Editing an antibody against a Paenibacillus barstar domain protein

The surface this antibody covers is a patch of strands and loops on a Paenibacillus protein containing a barstar (barnase inhibitor) domain. The patch mixes aromatic, aliphatic and charged side chains and includes the end of the target chain shown. The binder is an Fv, made of a heavy and a light variable domain. All structures and binding outcomes here are computed predictions, with no measurements behind them.

Target sequence: MLSNIKELFGDLDFFSKQVAEADLSTIMFEKYDFSKGYMAIDTIFTKCDQFLNLKEAFAAIFCKELHDMHEWDISTQHSPDDLQWIKAIKEIWIPENYLKFEGIQLEFVDVNNFIKKVEYDLESLNVTKTAANNFFMKITENPEVIRLKKGHVYDKFFCQNNDYYFIYEWGIYA

Starting binder: VH: QVQLQESGPGLVKPSQTLSLTCSFSGFSLTSSRSIVGWIRQPSGKGLEWLAHITNNDEKDYNPSLKSRLTISKDTSKNQVSLKITSVTAADTAVYFCARSIIGDKPDSDWGQGTLVTVSS VL: DIQMTQSTSSLSASVGDRVTITCRASQDIRNYLSWYQQKPGKAVKLLIYYASNLASGVPSRFSGSGSGTDYTLTISSLQQEDFATYFCLQILDLPLTFGQGTKLEIK

The predicted pose of the binder on its target:
Amino acid sequence: MLSNIKELFGDLDFFSKQVAEADLSTIMFEKYDFSKGYMAIDTIFTKCDQFLNLKEAFAAIFCKELHDMHEWDISTQHSPDDLQWIKAIKEIWIPENYLKFEGIQLEFVDVNNFIKKVEYDLESLNVTKTAANNFFMKITENPEVIRLKKGHVYDKFFCQNNDYYFIYEWGIYA
Amino acid sequence: QVQLQESGPGLVKPSQTLSLTCSFSGFSLTSSRSIVGWIRQPSGKGLEWLAHITNNDEKDYNPSLKSRLTISKDTSKNQVSLKITSVTAADTAVYFCARSIIGDKPDSDWGQGTLVTVSS
Amino acid sequence: DIQMTQSTSSLSASVGDRVTITCRASQDIRNYLSWYQQKPGKAVKLLIYYASNLASGVPSRFSGSGSGTDYTLTISSLQQEDFATYFCLQILDLPLTFGQGTKLEIK
Repeated sequence: MLSNIKELFGDLDFFSKQVAEADLSTIMFEKYDFSKGYMAIDTIFTKCDQFLNLKEAFAAIFCKELHDMHEWDISTQHSPDDLQWIKAIKEIWIPENYLKFEGIQLEFVDVNNFIKKVEYDLESLNVTKTAANNFFMKITENPEVIRLKKGHVYDKFFCQNNDYYFIYEWGIYA
Repeated sequence: QVQLQESGPGLVKPSQTLSLTCSFSGFSLTSSRSIVGWIRQPSGKGLEWLAHITNNDEKDYNPSLKSRLTISKDTSKNQVSLKITSVTAADTAVYFCARSIIGDKPDSDWGQGTLVTVSS
Repeated sequence: DIQMTQSTSSLSASVGDRVTITCRASQDIRNYLSWYQQKPGKAVKLLIYYASNLASGVPSRFSGSGSGTDYTLTISSLQQEDFATYFCLQILDLPLTFGQGTKLEIK
């Protein structure tokens, strides 16, 4: 898992094209979002069997995130299939979100430490395991976990278990 | 580029309902990345947080005004609205909407504000 | 509710001065504090988040420090454009609460 993600960030021409070519109309995503005050958890799940490989899935999840933020539309004003769109992903979105400032982390995370963080984050939001049972079952089912980014009040993980690829993103609003 | 703009009635009579709209561009409330809230400032006074709303339609209100406040959103129009019932002269203020974002580089974007005067 | 106090309501300074503005919380807010700049007729601008981190596009002459209940905004060398009102905001708990503001005026 880690080496494949490192290769994507090592070949931004390939990665940005994979992101732009993702067809969101044919891919099913599940979202589990929790918030309280200025704290939030944002997650995106997609079944492994929809993809040929991890690189395709990672690019599709990244495309889904960018589409949901709509900041994408303002910076490019073009369709996802446009060559200017691919250039914007490569030269603006990937650098701004992953490479600049503190940069990308790309490190394995101990599964037990990840699960403890998830439990702590849910407890801080007053979300019980019972109230979030389906989410908790999916996220803790023996995942391989990579930290993508860490900030002062921010963590983002990319994860894989037998059934799902998923993002777990936690943070505090400004 | 993120932009927010408040619109309101300018003048409202005591006991009426004040309706405010925040129209925004450059982001959407379709994910937990952004939260939109309302803040007001009476002339020569400090700022007071009123309410906020999330992508999941989760709402929080200032307890001191909660019974009079209603926040709502229209995601298809990129708008957030605030209603304040039973207004008095104490509700005269400049009203701001603001977006707050989550991330490794969090940020906050405010509108320029709209003045609302409560007068008979 | 968490009360935020900026004990100085106005402060006079000259261009080039080092300026400090303080904010005190009624309880430990664990660095969940932001600093904002307000100028008449302009959108409010975020300066500092999480007590000490510089927001995007903010000049490096601005800095934040503190912990627990006591927080400080510092402008290392005041510029003409820095004359404004500055306020803190705690985001640890609801309701969100602002300091009263400190107006920075030209001497």

Numbering runs sequentially along each chain, not by an antibody scheme. Residues marked heavy or light belong to the binder, and all others to the target.

At the start, heavy Ile102 in CDR-H3 lies against the target's Gly171 to Tyr173, while heavy Asp104 forms a salt bridge with Lys149. Both chains gather around the target's Tyr38. Each candidate is made from the running best and compared with it.

Does changing light leucine 92 to tyrosine hurt or help binding?

Result: It is predicted to help. The leucine, in CDR-L3, has no lasting contact with the target, whereas the tyrosine rests against Lys36 and Met39. Light Ile91 gains a backbone hydrogen bond with Tyr38 and heavy Arg33 a salt bridge with Glu169, though some heavy chain packing is lost. The longer aromatic side chain probably reaches nonpolar surface that leucine misses. This candidate becomes the running best.

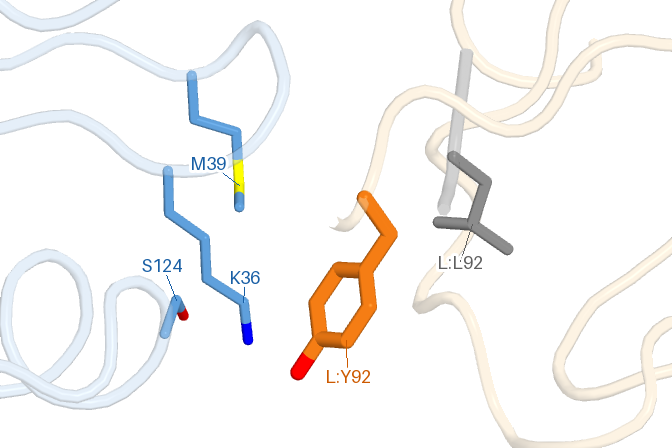
Light leucine 92 to tyrosine, with the old side chain gray, the new one orange, and the target's Lys36, Met39 and Ser124 blue. The close-ups each come from a single predicted structure, whose polar contacts are dashed; only those that persist from model to model count as bonds in the text.

Is light aspartate 93 to glycine positive, negative or null for affinity?

Result: Negative, most likely, according to the prediction. This CDR-L3 aspartate leans on Lys36, while glycine only grazes Lys36 and Gly37. Removing the side chain may cost both packing and a favorable charge near the lysine, and may loosen the loop. The aspartate stays.

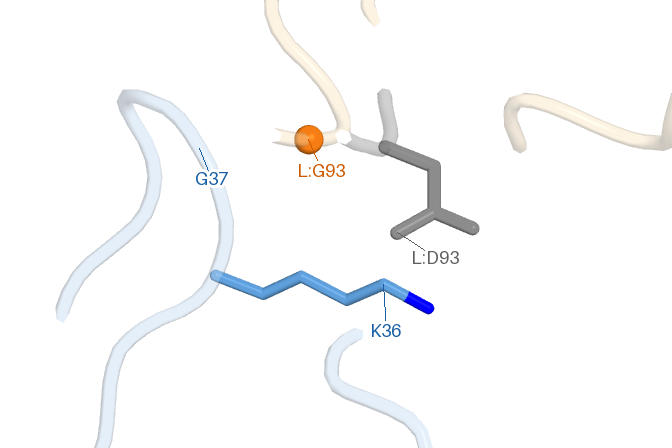
Light aspartate 93 to glycine, beside the target's Lys36 and Gly37.

Is the candidate with heavy threonine 30 to leucine going to bind worse?

Result: No, it is predicted to bind better. In CDR-H1, threonine touches His70 and Glu71. Leucine keeps the His70 contact and adds a hydrogen bond to it through its own backbone. Since that bond needs no particular side chain, the benefit may come from how the loop sits. The edit joins the running best.

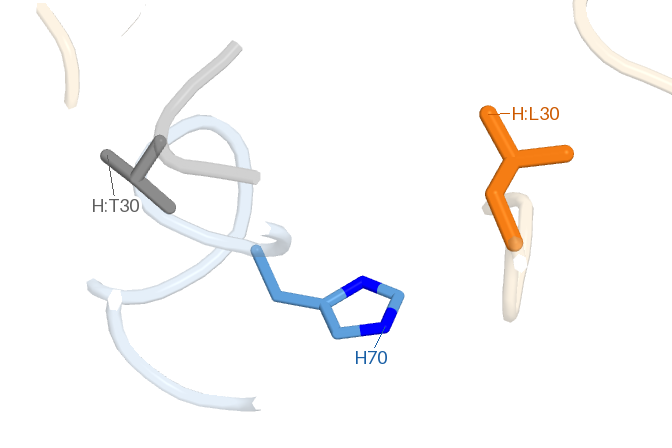
Heavy threonine 30 to leucine near the target's His70, with the old binder overlaid on the new pose.

Is heavy serine 32 to asparagine a gain, a loss or neutral for binding?

Result: Neutral, as modelled. Either residue at this CDR-H1 position only brushes Met69, so the larger amide seems to find no partner. The serine stays.

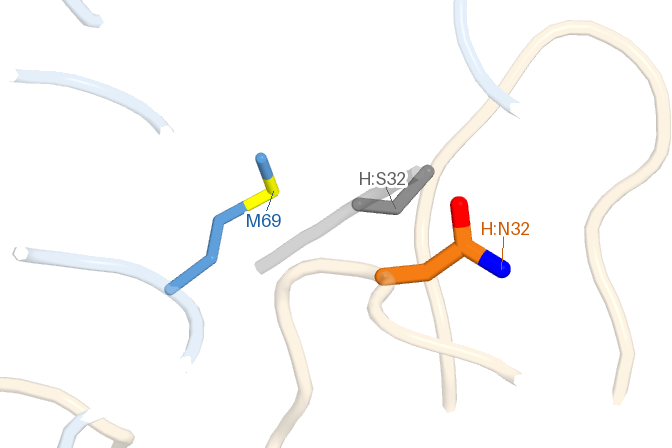
Heavy serine 32 to asparagine, beside the target's Met69.

In what direction, if any, does heavy histidine 52 to tyrosine move binding?

Result: Downward, by prediction. The CDR-H2 histidine both presses against Tyr38 and hydrogen bonds to it. Tyrosine lies against Gly37 and Tyr38 without that bond. Light Tyr92 also loses a hydrogen bond to Lys36 and its contact with Met39, and heavy Leu30 loses its bond to His70. The bigger ring probably shifts the fit at a cost that new light chain contacts with Tyr120, Glu123 and Ser124 do not repay. The histidine stays.

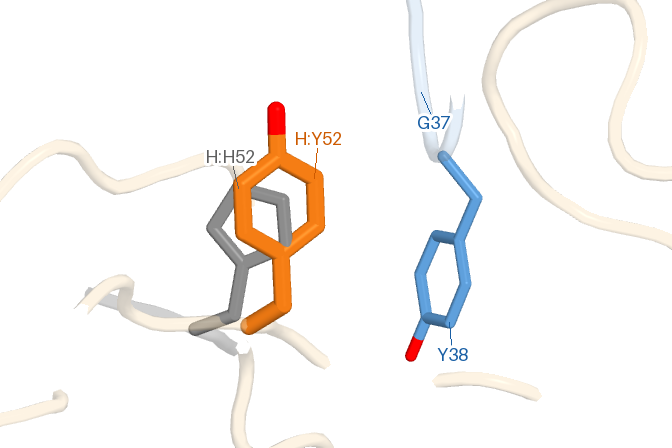
Heavy histidine 52 to tyrosine, with the target's Gly37 and Tyr38.

After heavy aspartate 104 to proline, is this a worse binder than the running best?

Result: No, it is expected to bind about the same. Proline in CDR-H3 keeps the contacts with Phe101 and Lys149 but gives up the salt bridge. It also meets Tyr154, which heavy Ile102 now leaves. The salt bridge may be worth little, or the rigid ring may compensate. The edit is not kept.

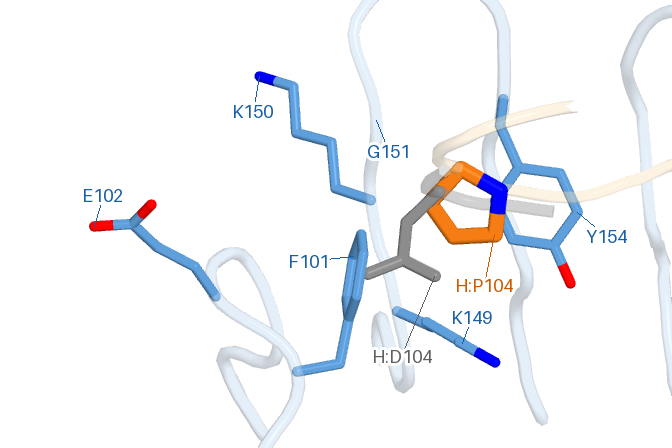
Heavy aspartate 104 to proline, among target residues including Phe101, Lys149 and Tyr154.

Do heavy isoleucine 102 to phenylalanine, light tyrosine 32 to phenylalanine and light asparagine 53 to tyrosine together hurt or help binding?

Result: They help, in the prediction. Heavy Phe102 keeps the isoleucine's contacts with Tyr154 and Gly171 to Tyr173 and extends to Glu169. Light Phe32, in CDR-L1, stays on Met39 and Ile172 and adds Trp170. Light Tyr53, in CDR-L2, covers Val153 as well as His152, and heavy Asp104 picks up Tyr154. Fuller coverage of nonpolar surface is a plausible reason, but no single edit can take the credit. All three enter the running best.

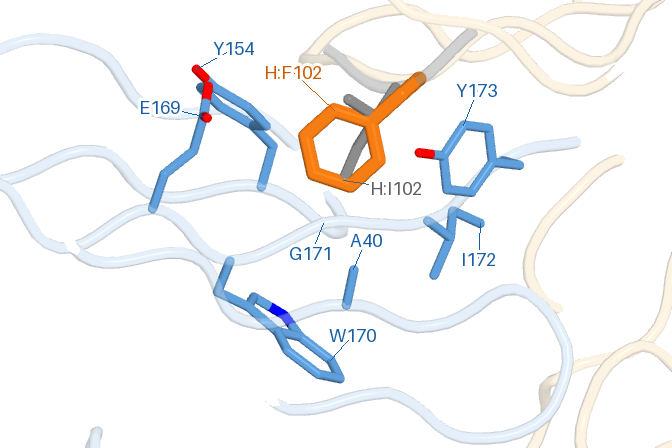
Heavy isoleucine 102 to phenylalanine, with the target's Ala40, Tyr154 and Glu169 to Tyr173.

Does heavy lysine 105 to asparagine rate as positive, negative or null for affinity?

Result: Most likely null, as computed. Neither residue at this CDR-H3 position holds on to the target. Elsewhere, light Arg30 meets Glu123 and light Phe32 meets Ser124, while heavy Asp57 comes near the like charge of Glu71, with no apparent net effect. The lysine stays.

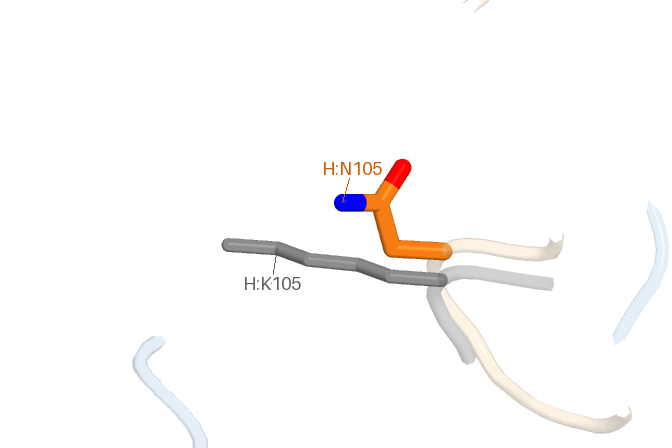
Heavy lysine 105 to asparagine, with no target residue near enough to draw.

Will the candidate with heavy leucine 30 to serine bind worse?

Result: No, about equally, by prediction. In the current running best, the leucine no longer keeps a stable contact. Serine touches His70, Trp72 and Asp73 and hydrogen bonds with His70 and Asp73, while heavy Ser31 leaves Trp93. The contacts do not explain the tie, but serine's showing argues against greasy bulk as the reason for leucine's earlier gain. The leucine stays.

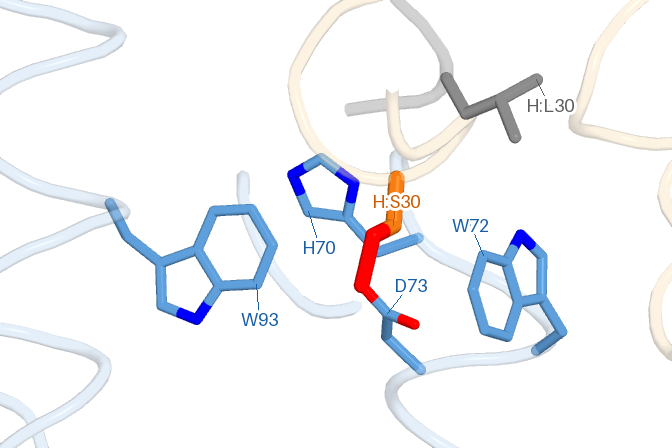
Heavy leucine 30 to serine near the target's His70, Trp72, Asp73 and Trp93, with the old binder overlaid on the new pose.

Should heavy asparagine 55 to leucine be labelled a gain, a loss or neutral?

Result: Neutral for predicted binding. The CDR-H2 asparagine hydrogen bonds to the backbone of Met69, whereas leucine rests against that residue, and heavy Ser31 gains contact with Glu96. Trading a polar contact for a nonpolar one seems to come out even. The running best is unchanged.

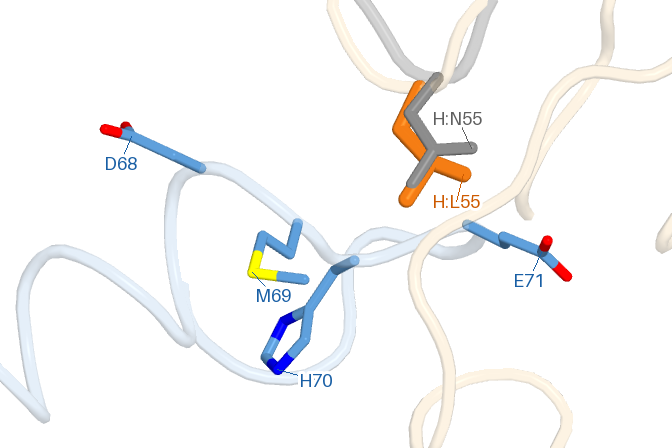
Heavy asparagine 55 to leucine, alongside the target's Asp68 to Glu71.

Which way, if any, does heavy serine 34 to aspartate move binding?

Result: Neither way; computed binding stays put. Both residues, in CDR-H1, only skim Tyr173. Heavy Arg33 loses its hydrogen bond and packing with Tyr173, while light Phe32 reaches Ser124 and light Tyr49 reaches His152. These shifts may offset each other. The serine stays.

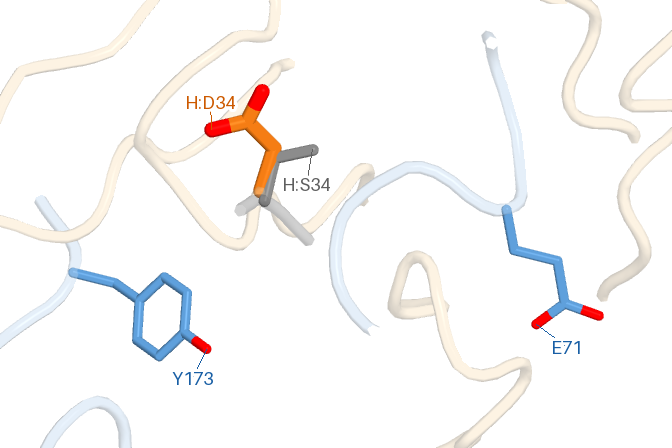
Heavy serine 34 to aspartate, with the target's Glu71 and Tyr173.

Is the binder worse than the running best after heavy aspartate 104 to proline, heavy lysine 105 to asparagine and light isoleucine 91 to threonine?

Result: No, its modelled binding is about the same. Proline again keeps the packing without the Lys149 salt bridge, and asparagine scarcely reaches Phe101. The smaller threonine, in CDR-L3, retains the backbone bond and packing with Tyr38 but loses Ile172. Heavy His52 lets go of Tyr38, while new hydrogen bonds join heavy Ser100 to Tyr38 and heavy Gly103 to Ile172. The interface appears to exchange contacts of similar worth. None of these edits is kept.

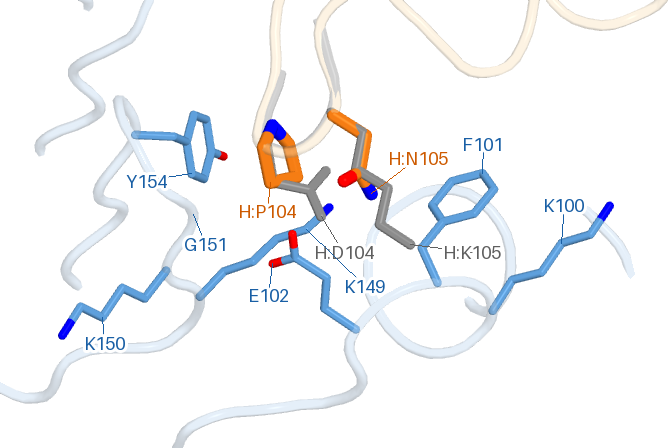
Heavy aspartate 104 to proline and heavy lysine 105 to asparagine, near target residues including Phe101, Lys149 and Tyr154.

Does heavy aspartate 57 to asparagine hurt or help binding?

Result: Neither, by prediction. This CDR-H2 position makes no lasting contact before or after, which is probably why removing its charge matters little. Heavy Lys105 comes to touch Phe101 without evident benefit. The aspartate stays.

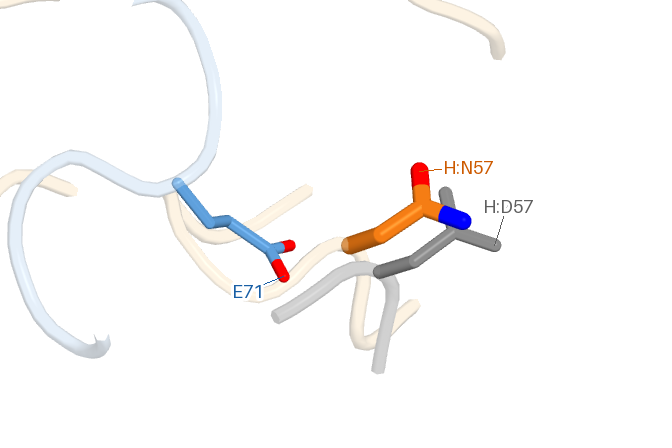
Heavy aspartate 57 to asparagine, with the target's Glu71.

Is heavy phenylalanine 102 to tyrosine positive, negative or null for affinity?

Result: Null, most likely, in the model. The ring covers the same residues, and tyrosine adds a hydrogen bond to the backbone of Gly171, while heavy Ser31 loses Trp93. The new bond may only repay the cost of taking a polar group out of water. The phenylalanine stays.

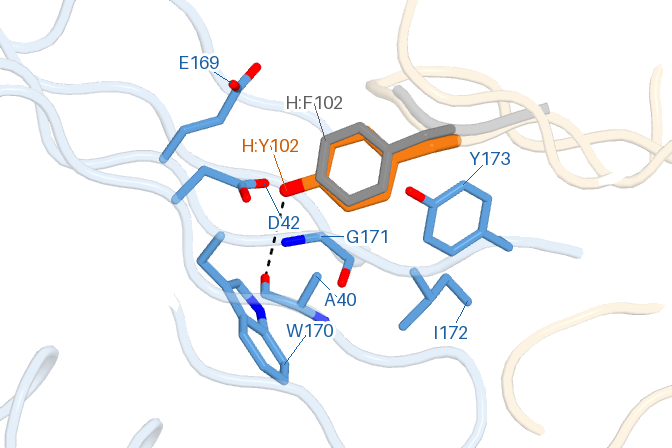
Heavy phenylalanine 102 to tyrosine, with the target's Ala40, Asp42 and Glu169 to Tyr173.

The best design overall carries heavy Leu30 and Phe102 with light Phe32, Tyr53 and Tyr92. It is predicted to bind far better than the start, and its interface is modelled with confidence.

Final binder: VH: QVQLQESGPGLVKPSQTLSLTCSFSGFSLLSSRSIVGWIRQPSGKGLEWLAHITNNDEKDYNPSLKSRLTISKDTSKNQVSLKITSVTAADTAVYFCARSIFGDKPDSDWGQGTLVTVSS VL: DIQMTQSTSSLSASVGDRVTITCRASQDIRNFLSWYQQKPGKAVKLLIYYASYLASGVPSRFSGSGSGTDYTLTISSLQQEDFATYFCLQIYDLPLTFGQGTKLEIK

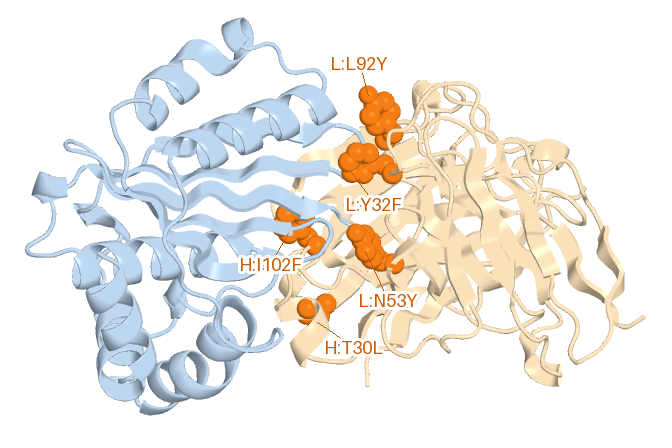
The whole final complex, with the target pale blue, the binder pale orange and the side chains that differ from the start as orange spheres.

For this target, the predictions favor aromatic side chains spread over its nonpolar surface. The clearest case is tyrosine at light 92, against Lys36 and Met39. Phenylalanine at heavy 102 along Glu169 to Tyr173, phenylalanine at light 32 by Trp170 and tyrosine at light 53 over His152 and Val153 are favored as a group, and tyrosine serves equally at heavy 102. Around them, heavy His52 and light Ile91 hold Tyr38, heavy Arg33 pairs with Asp42 and Glu169, and the heavy Ile101 backbone bonds with Ala174.

The predictions accept leucine or serine at heavy 30 and aspartate or proline at heavy 104, and are indifferent to the edits tried at heavy 32, 34, 55, 57 and 105. They argue against replacing the histidine at heavy 52 with a bulkier tyrosine, stripping light 93 to glycine, or assuming that an added hydrogen bond is a gain.